Interviewer: An aspartate sits on one of the target's helices, a negative charge beside small, nonpolar side chains. What protein is this, and what faces it?

Designer: It is an ABM domain-containing protein from Micrococcales, possibly just one domain of it, and the binder is a nanobody. All structures and binding effects here are predicted by computation, not measured in a laboratory.

Interviewer: The target sequence is: MSIVVVARLFPKPGRKADFLAALEAASPAIHAERGCELYAGHEAPDGSLVLIEKWATQADLDAHAVGEPVLAYRAAKAEFEERPPVVEALVPLGYGDATRGTV

The starting nanobody, numbered sequentially along its chain, is: QVQLVESGGGSVQAGGSLRLSCAASGSTSSIYFMGWFRQAPGKEREGVAALLVSGDLTYYANSVKGRFTVSLDNAKNTVYLQMNSLKPEDTALYYCAAFARVWPGTSSPSGLDYWGQGTQVTVSA

The predicted pose of the binder on its target:
């Protein structure tokens, strides 16, 4: 069963560009991981970032969590982070059309 | 909130051993991942060893495989790093990290990424 993750990320004032560079650098390797169906960053109006992810299975998300790409990303962004992200792991409801009813 | 306290760092001769400990306190029931990172002078921070709290999956950097072992005492919410056959290139500030998992429909202001203050490991030739 697929897992959707929504994360709100909080760069330090004046360090957003550095934070974005870390996310950009990590994204290709993360996209190549088994079961990565989505790993997409977005800018929110208040200056925070919203990351939306989709993983094909819980096992794929678990492997990602201890995977080299995300560990490198977390090490790189740590200096530029104002406070810990707010993260929710979600189970899709899957209502209606499969394309429009899921992320 | 989760707080992480590292201990066990110090100075040792090459070939020696050290055991690092990282005790987690606070809202620890949501912790999904615990692990160790390090940063040597003039280098980028890197992942060293980590595990899922379930104990099913582990990670080791290639440079430490066979020498370092990560383990967890669930009863004490404490992750350990046993470092054997230490080399001068293992000299670094070692950070404990813990990442939480938030269930659907809840939002935790404590987030996923918690870091300790670091403990110094120095390995003399």
């Amino acid at each position: 069963m697929s897992i959707v993750v929504v994360a709100r990320l909080f760069p330090k004032p004046g360090r957003k560009a550095d934070f974005l560079a870390a996310l950009e650098a990590a994204s290709p390797a993360i996209h190549a991981e088994r079961g990565c169906e989505l790993y997409a960053g977005h800018e929110a109006p208040d200056g925070s970032l919203v990351l939306i992810e989709k993983w094909a299975t819980q096992a794929d998300l678990d492997a990602h969590a201890v995977g080299e790409p995300v560990l490198a990303y977390r090490a790189a962004k740590a200096e530029f982070e104002e406070r810990p992200p707010v993260v929710e792991a979600l189970v899709p409801l899957g209502y209606g059309d499969a394309t429009r009813g899921t992320v | 909130q989760v707080q992480l306290v590292e201990s066990g760092g110090g100075s040792v001769q090459a070939g020696g051993s050290l055991r690092l400990s990282c005790a987690a306190s606070g809202s620890t029931s949501s912790i999904y991942f615990m692990g160790w990172f390090r940063q040597a002078p003039g280098k980028e921070r890197e992942g060293v060893a980590a595990l899922l709290v379930s104990g099913d999956l582990t990670y080791y950097a290639n440079s430490v495989k066979g020498r370092f072992t990560v383990s967890l005492d669930n009863a004490k919410n404490t992750v350990y790093l046993q470092m054997n056959s230490l080399k001068p290139e293992d000299t670094a500030l070692y950070y404990c990290a813990a990442f939480a998992r938030v269930w659907p429909g809840t939002s935790s202001p404590s987030g996923l990424d918690y870091w300790g203050q670091g403990t110094q490991v120095t390995v003399s030739a």

How do they meet?

Designer: The nanobody's CDR1, CDR2 and framework cover a helical surface that includes that aspartate, target D62. CDR3 reaches along a strand containing target V87 and A89.

Interviewer: What happens with Y32I in CDR1 and L52Y in CDR2 together?

Designer: Predicted affinity decreases sharply. Binder Y32 originally hydrogen-bonds to the side chain and backbone of target D62 and touches A65, while binder L52 rests against D62 and V66. The variant has no reliable pose. Isoleucine lacks the hydroxyl and tyrosine may crowd position 52, so either could be responsible.

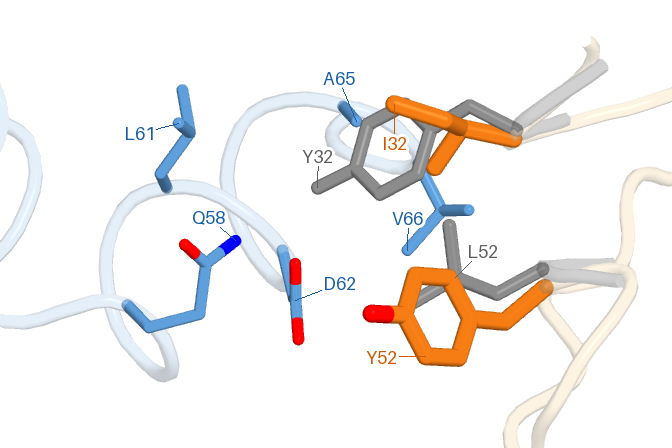
Y32I and L52Y are laid onto the earlier pose near target D62, A65 and V66, with old side chains gray, new ones orange and target residues blue. Here and below, any dashes link polar atoms that lie close in one sampled model; a bond that most other predictions lack is treated as absent in the text.

Interviewer: And G111F, in CDR3?

Designer: It is expected to reduce affinity. Binder G111 makes a backbone hydrogen bond with target P85, and with phenylalanine there the complex cannot be placed with confidence.

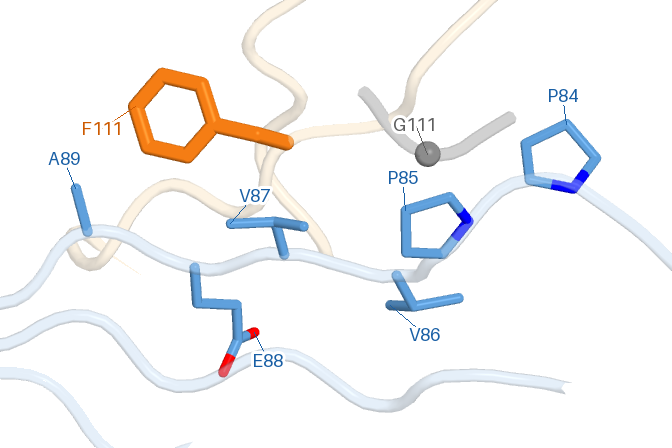
G111F is laid onto the earlier pose beside target P85, V86 and V87.

Interviewer: What about a smaller side chain, G111S?

Designer: This also underperforms in silico, again without a dependable pose. Since even serine is disfavored, the backbone probably needs glycine's flexibility or close approach to bond with the target.

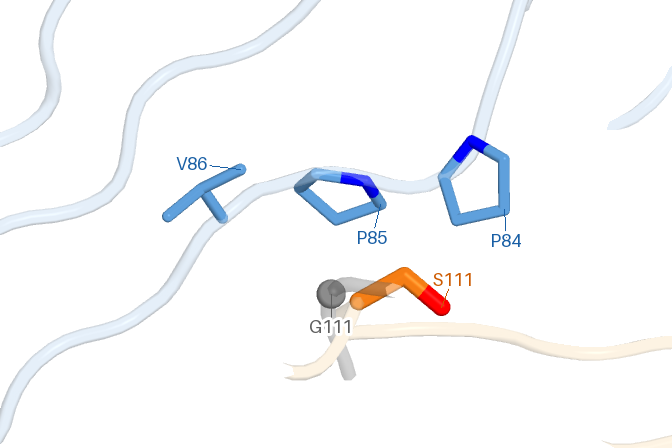
G111S is shown beside target P84, P85 and V86.

Interviewer: How does R101T, also in CDR3, fare?

Designer: Predicted affinity is essentially unchanged, so the start remains the working design. Arginine only grazes target Q58 and A89, and threonine only grazes V87. Binder G111 gains a backbone bond to V87, with no evident net benefit.

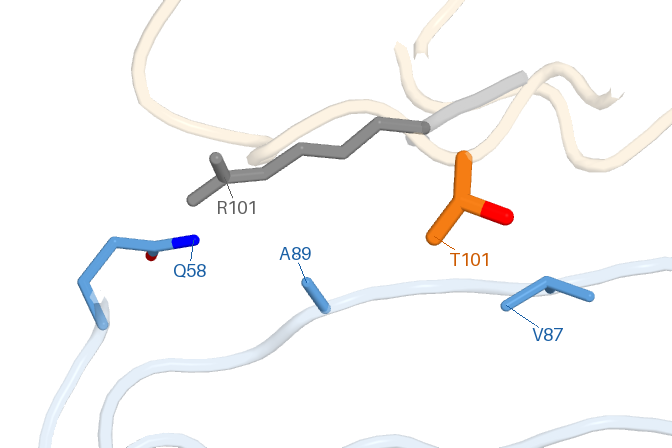
R101T is shown near target Q58, V87 and A89.

Interviewer: Suppose CDR3 takes S110I and D113I.

Designer: That variant is expected to be a much weaker binder. Binder S110 hardly reaches target P85, but D113 leans on it and forms a salt bridge with K77, despite the like charge of E81 nearby. No convincing pose remains. Losing the charge pair is a plausible cause, though the added bulk at 110 may matter too.

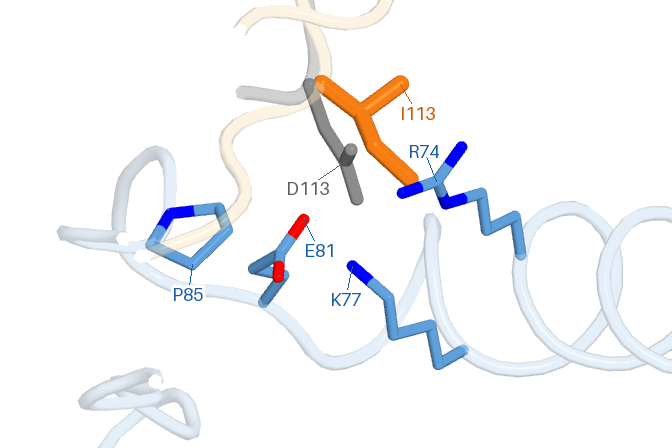
D113I is laid onto the earlier pose among target R74, K77, E81 and P85.

Interviewer: What do R101M and V102T do in that loop?

Designer: They are expected to enhance affinity, and the pair enters the working design. Where arginine made glancing contact, binder M101 settles against target V87 and A89, a nonpolar patch suited to methionine. Position 102 trades packing against V87 and E88 for backbone hydrogen bonds with V87 and A89, and binder W103 gains contact with A89. The loop seems to fit the strand better, but neither mutation can take sole credit.

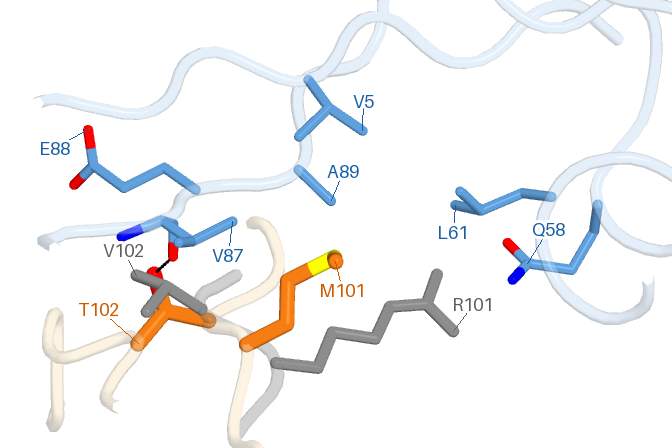
R101M and V102T are shown with target V5, V87, E88 and A89.

Interviewer: In CDR2, what about L57Q?

Designer: It outperforms in silico and is carried forward. Leucine touches target D62 and V66, while glutamine touches only D62. A polar amide may be a better neighbor for that carboxylate, although no new hydrogen bond appears to support this.

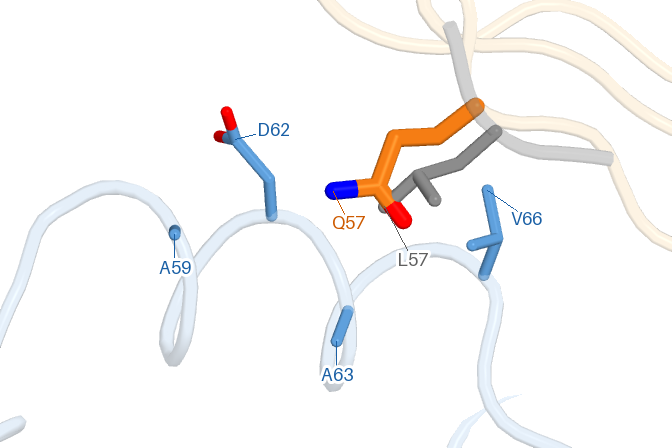
L57Q is shown near target D62, A63 and V66.

Interviewer: Back in CDR3, what comes of A100P with T102V?

Designer: Predicted affinity increases, so both join the working design. Position 100 just brushes target V87 before and after. The restored valine keeps the backbone bond to A89 but loses the one to V87, and binder Y59 loses its hydrogen bond to target E68. These contacts don't explain the gain. Proline might stiffen the loop in a useful shape.

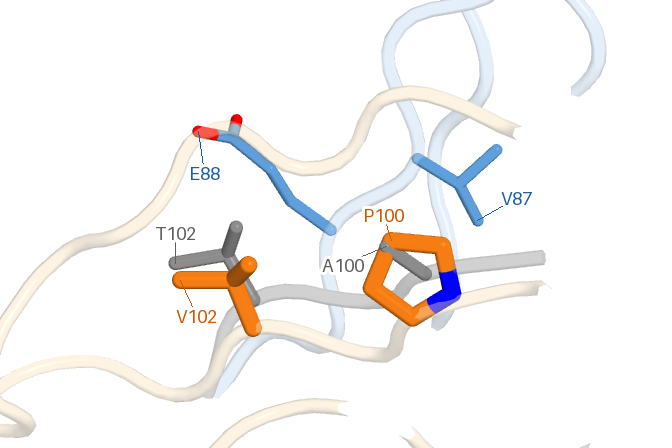
A100P and T102V are shown beside target V87 and E88.

Interviewer: And Q57L in CDR2 combined with W103F in CDR3?

Designer: The combination is expected to be a weaker binder. Leucine recovers contact with target V66, and binder Y59 bonds to E68 again. However, tryptophan spans target I3 and A89, whereas the smaller phenylalanine reaches only A89. That may cost something, but the variant also undoes the favorable L57Q.

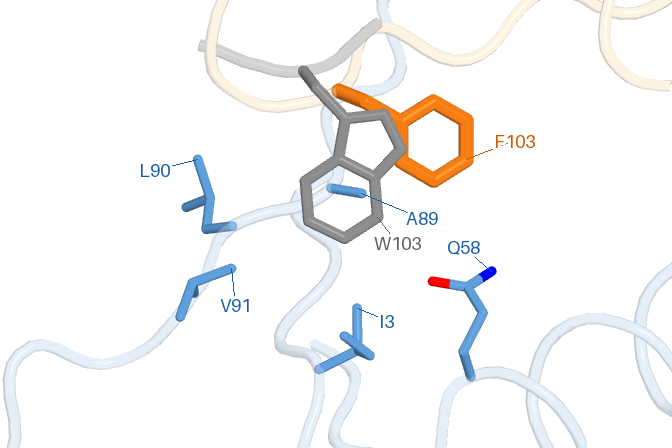
W103F is shown near target I3, A89 and V91.

Interviewer: What about Y32F in CDR1 with F99N in CDR3?

Designer: They are expected to reduce affinity greatly, and the pose becomes uncertain. Phenylalanine at 32 keeps the ring but cannot hydrogen-bond to target D62. Asparagine at 99 removes a ring that lies against target R74. Either loss could matter.

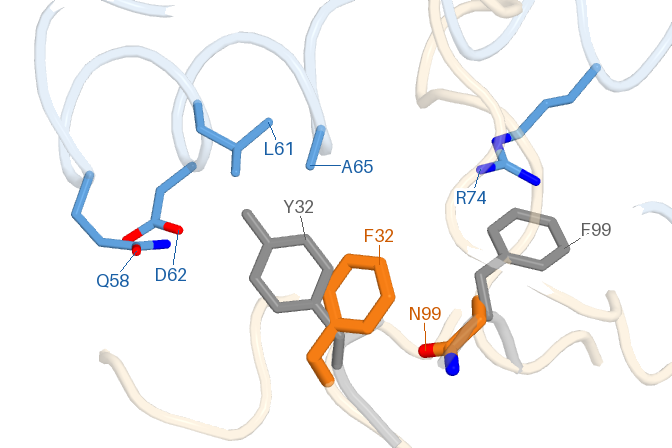
Y32F and F99N are laid onto the earlier pose with target D62, A65 and R74.

Interviewer: How does F33A, in CDR1, compare?

Designer: It underperforms in silico. Binder F33 covers target V66 and L71, while alanine only skims A65 and V66. Binder A50 picks up V66 and L71, and M101 touches E88, but this apparently cannot replace the ring's hydrophobic surface. Binder D113 also loses its salt bridge, which in the working design is with target R74.

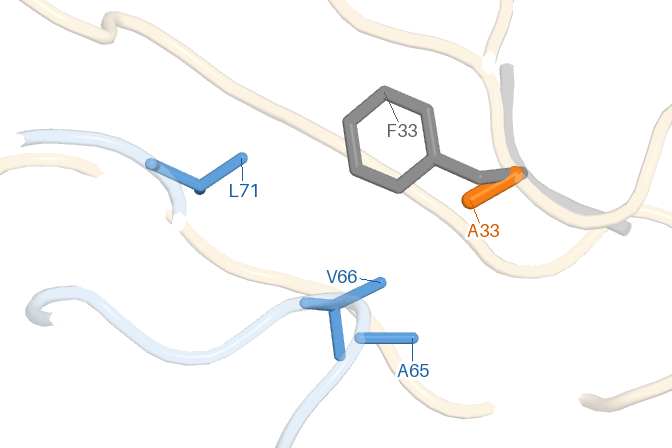
F33A is shown against target A65, V66 and L71.

Interviewer: What happens when CDR3 carries P104K and D113N?

Designer: Predicted affinity decreases steeply. Binder P104 sits against target V91, while lysine touches L90 instead. Asparagine at 113 keeps the contact with P85 but has no charge to pair with R74. That again suggests the acid is useful, though replacing the rigid proline could also disturb the loop.

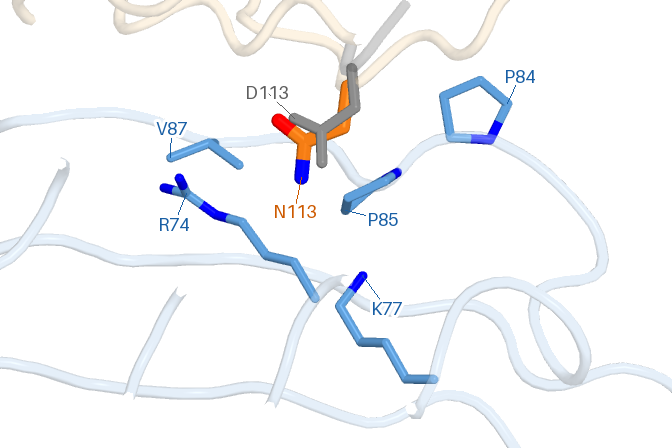
D113N is shown near target R74, K77 and P85.

Interviewer: And Y32L with L52V, across CDR1 and CDR2?

Designer: This variant is expected to be a far weaker binder, and it has no trustworthy pose. Leucine cannot supply the tyrosine's hydrogen bond to target D62, and the shorter valine may not reach D62 and V66 as L52 does.

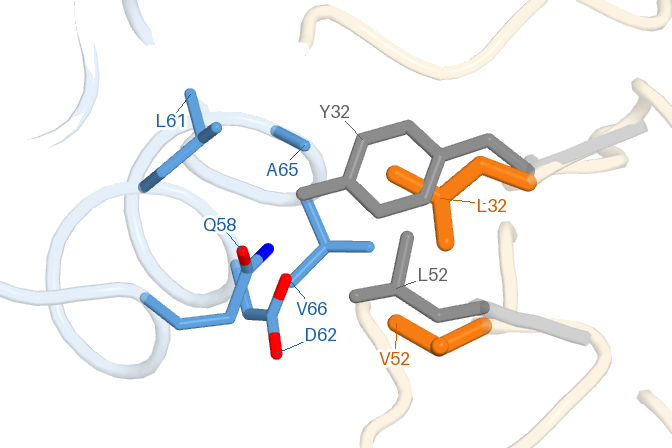
Y32L and L52V are laid onto the earlier pose near target D62, A65 and V66.

Interviewer: What about positive charges in those loops, Y32R and T58K?

Designer: The pair underperforms badly in silico. Arginine could in principle pair with target D62, but it gives up the ring beside A65, and no clear binding arrangement emerges. Binder T58 has only marginal contact with V66. Every variant replacing Y32 does poorly, though each also carries a second mutation.

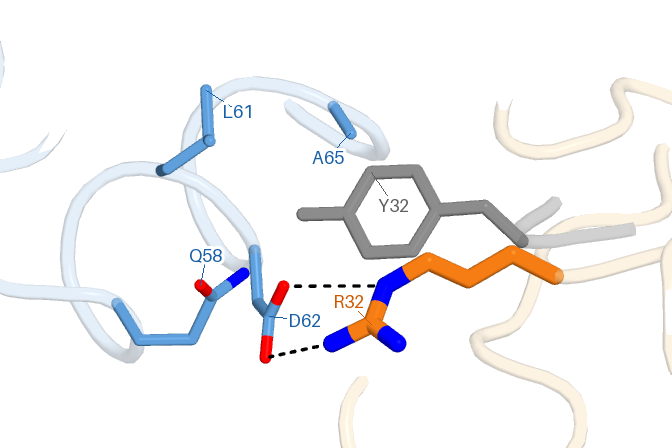
Y32R is shown near target L61, D62 and A65.

Interviewer: How do Y59F in CDR2 and L112P in CDR3 fare?

Designer: They are expected to reduce affinity substantially. Binder F59 still lies against target V66, E68 and L71, and P112 still meets P84. Binder F33 and A50 gain contacts on the helices, while D113 loses touch with P85. These shifts hardly account for such a drop. Proline may distort the backbone between G111 and D113.

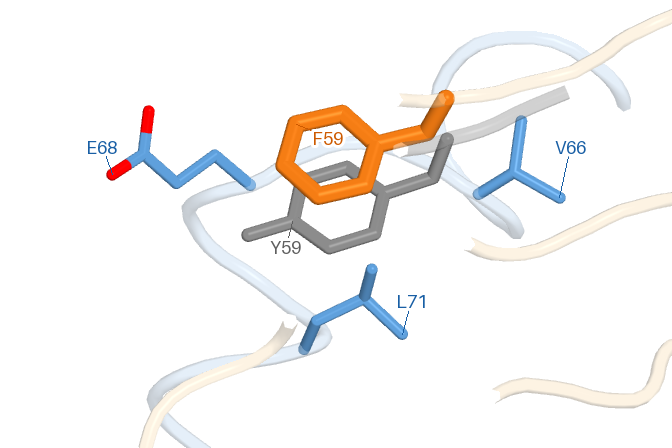
Y59F is shown against target V66, E68 and L71.

Interviewer: And T58N in CDR2 with L112R in CDR3?

Designer: Predicted affinity decreases by a wide margin. Position 58 loses its faint contact with target V66, and binder Q57 gains a hydrogen bond to the backbone of A63. Arginine at 112 still touches P84, so the contacts offer little explanation. That nonpolar neighbor may simply suit leucine better than a charge.

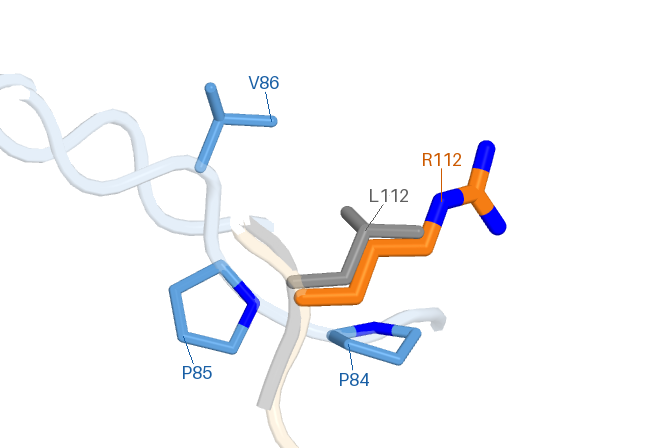
L112R is shown beside target P84, P85 and V86.

Interviewer: Which design is best overall?

Designer: The one carrying L57Q, A100P and R101M, with valine back at 102. It is expected to be a much stronger binder than the start, and its modelled interface is moderately confident.

Its sequence is: QVQLVESGGGSVQAGGSLRLSCAASGSTSSIYFMGWFRQAPGKEREGVAALLVSGDQTYYANSVKGRFTVSLDNAKNTVYLQMNSLKPEDTALYYCAAFPMVWPGTSSPSGLDYWGQGTQVTVSA

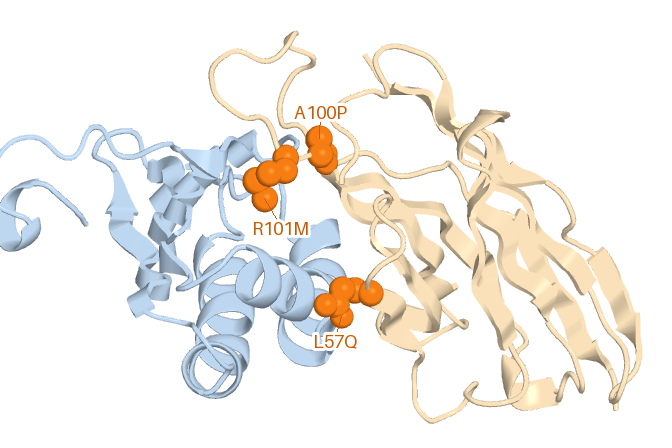
The final complex shows the target in pale blue and the binder in pale orange, with side chains that differ from the start as orange spheres.

Interviewer: So what does this target want from a binder?

Designer: On the helices, the predictions favor a large hydrophobic group at binder 33 over target V66 and L71, tyrosine at 32 bonding to D62, and glutamine over leucine at 57. Binder L52, Y59 and F99, with framework F37 and R45, complete that face.

Along the strand, they favor glycine at 111 and backbone hydrogen bonds to target V87 and A89, in a loop with proline at 100. Nonpolar side chains surround those bonds: binder M101 on target V5, V87 and A89, W103 on I3 and A89, P104 on V91, and L112 on P84. An acid at binder 113 pairs with target R74.

They argue against adding a side chain at 111 or cutting F33 down to alanine. Replacing Y32 or L112, or neutralizing D113, also looks unfavorable, though that evidence comes only from paired mutations.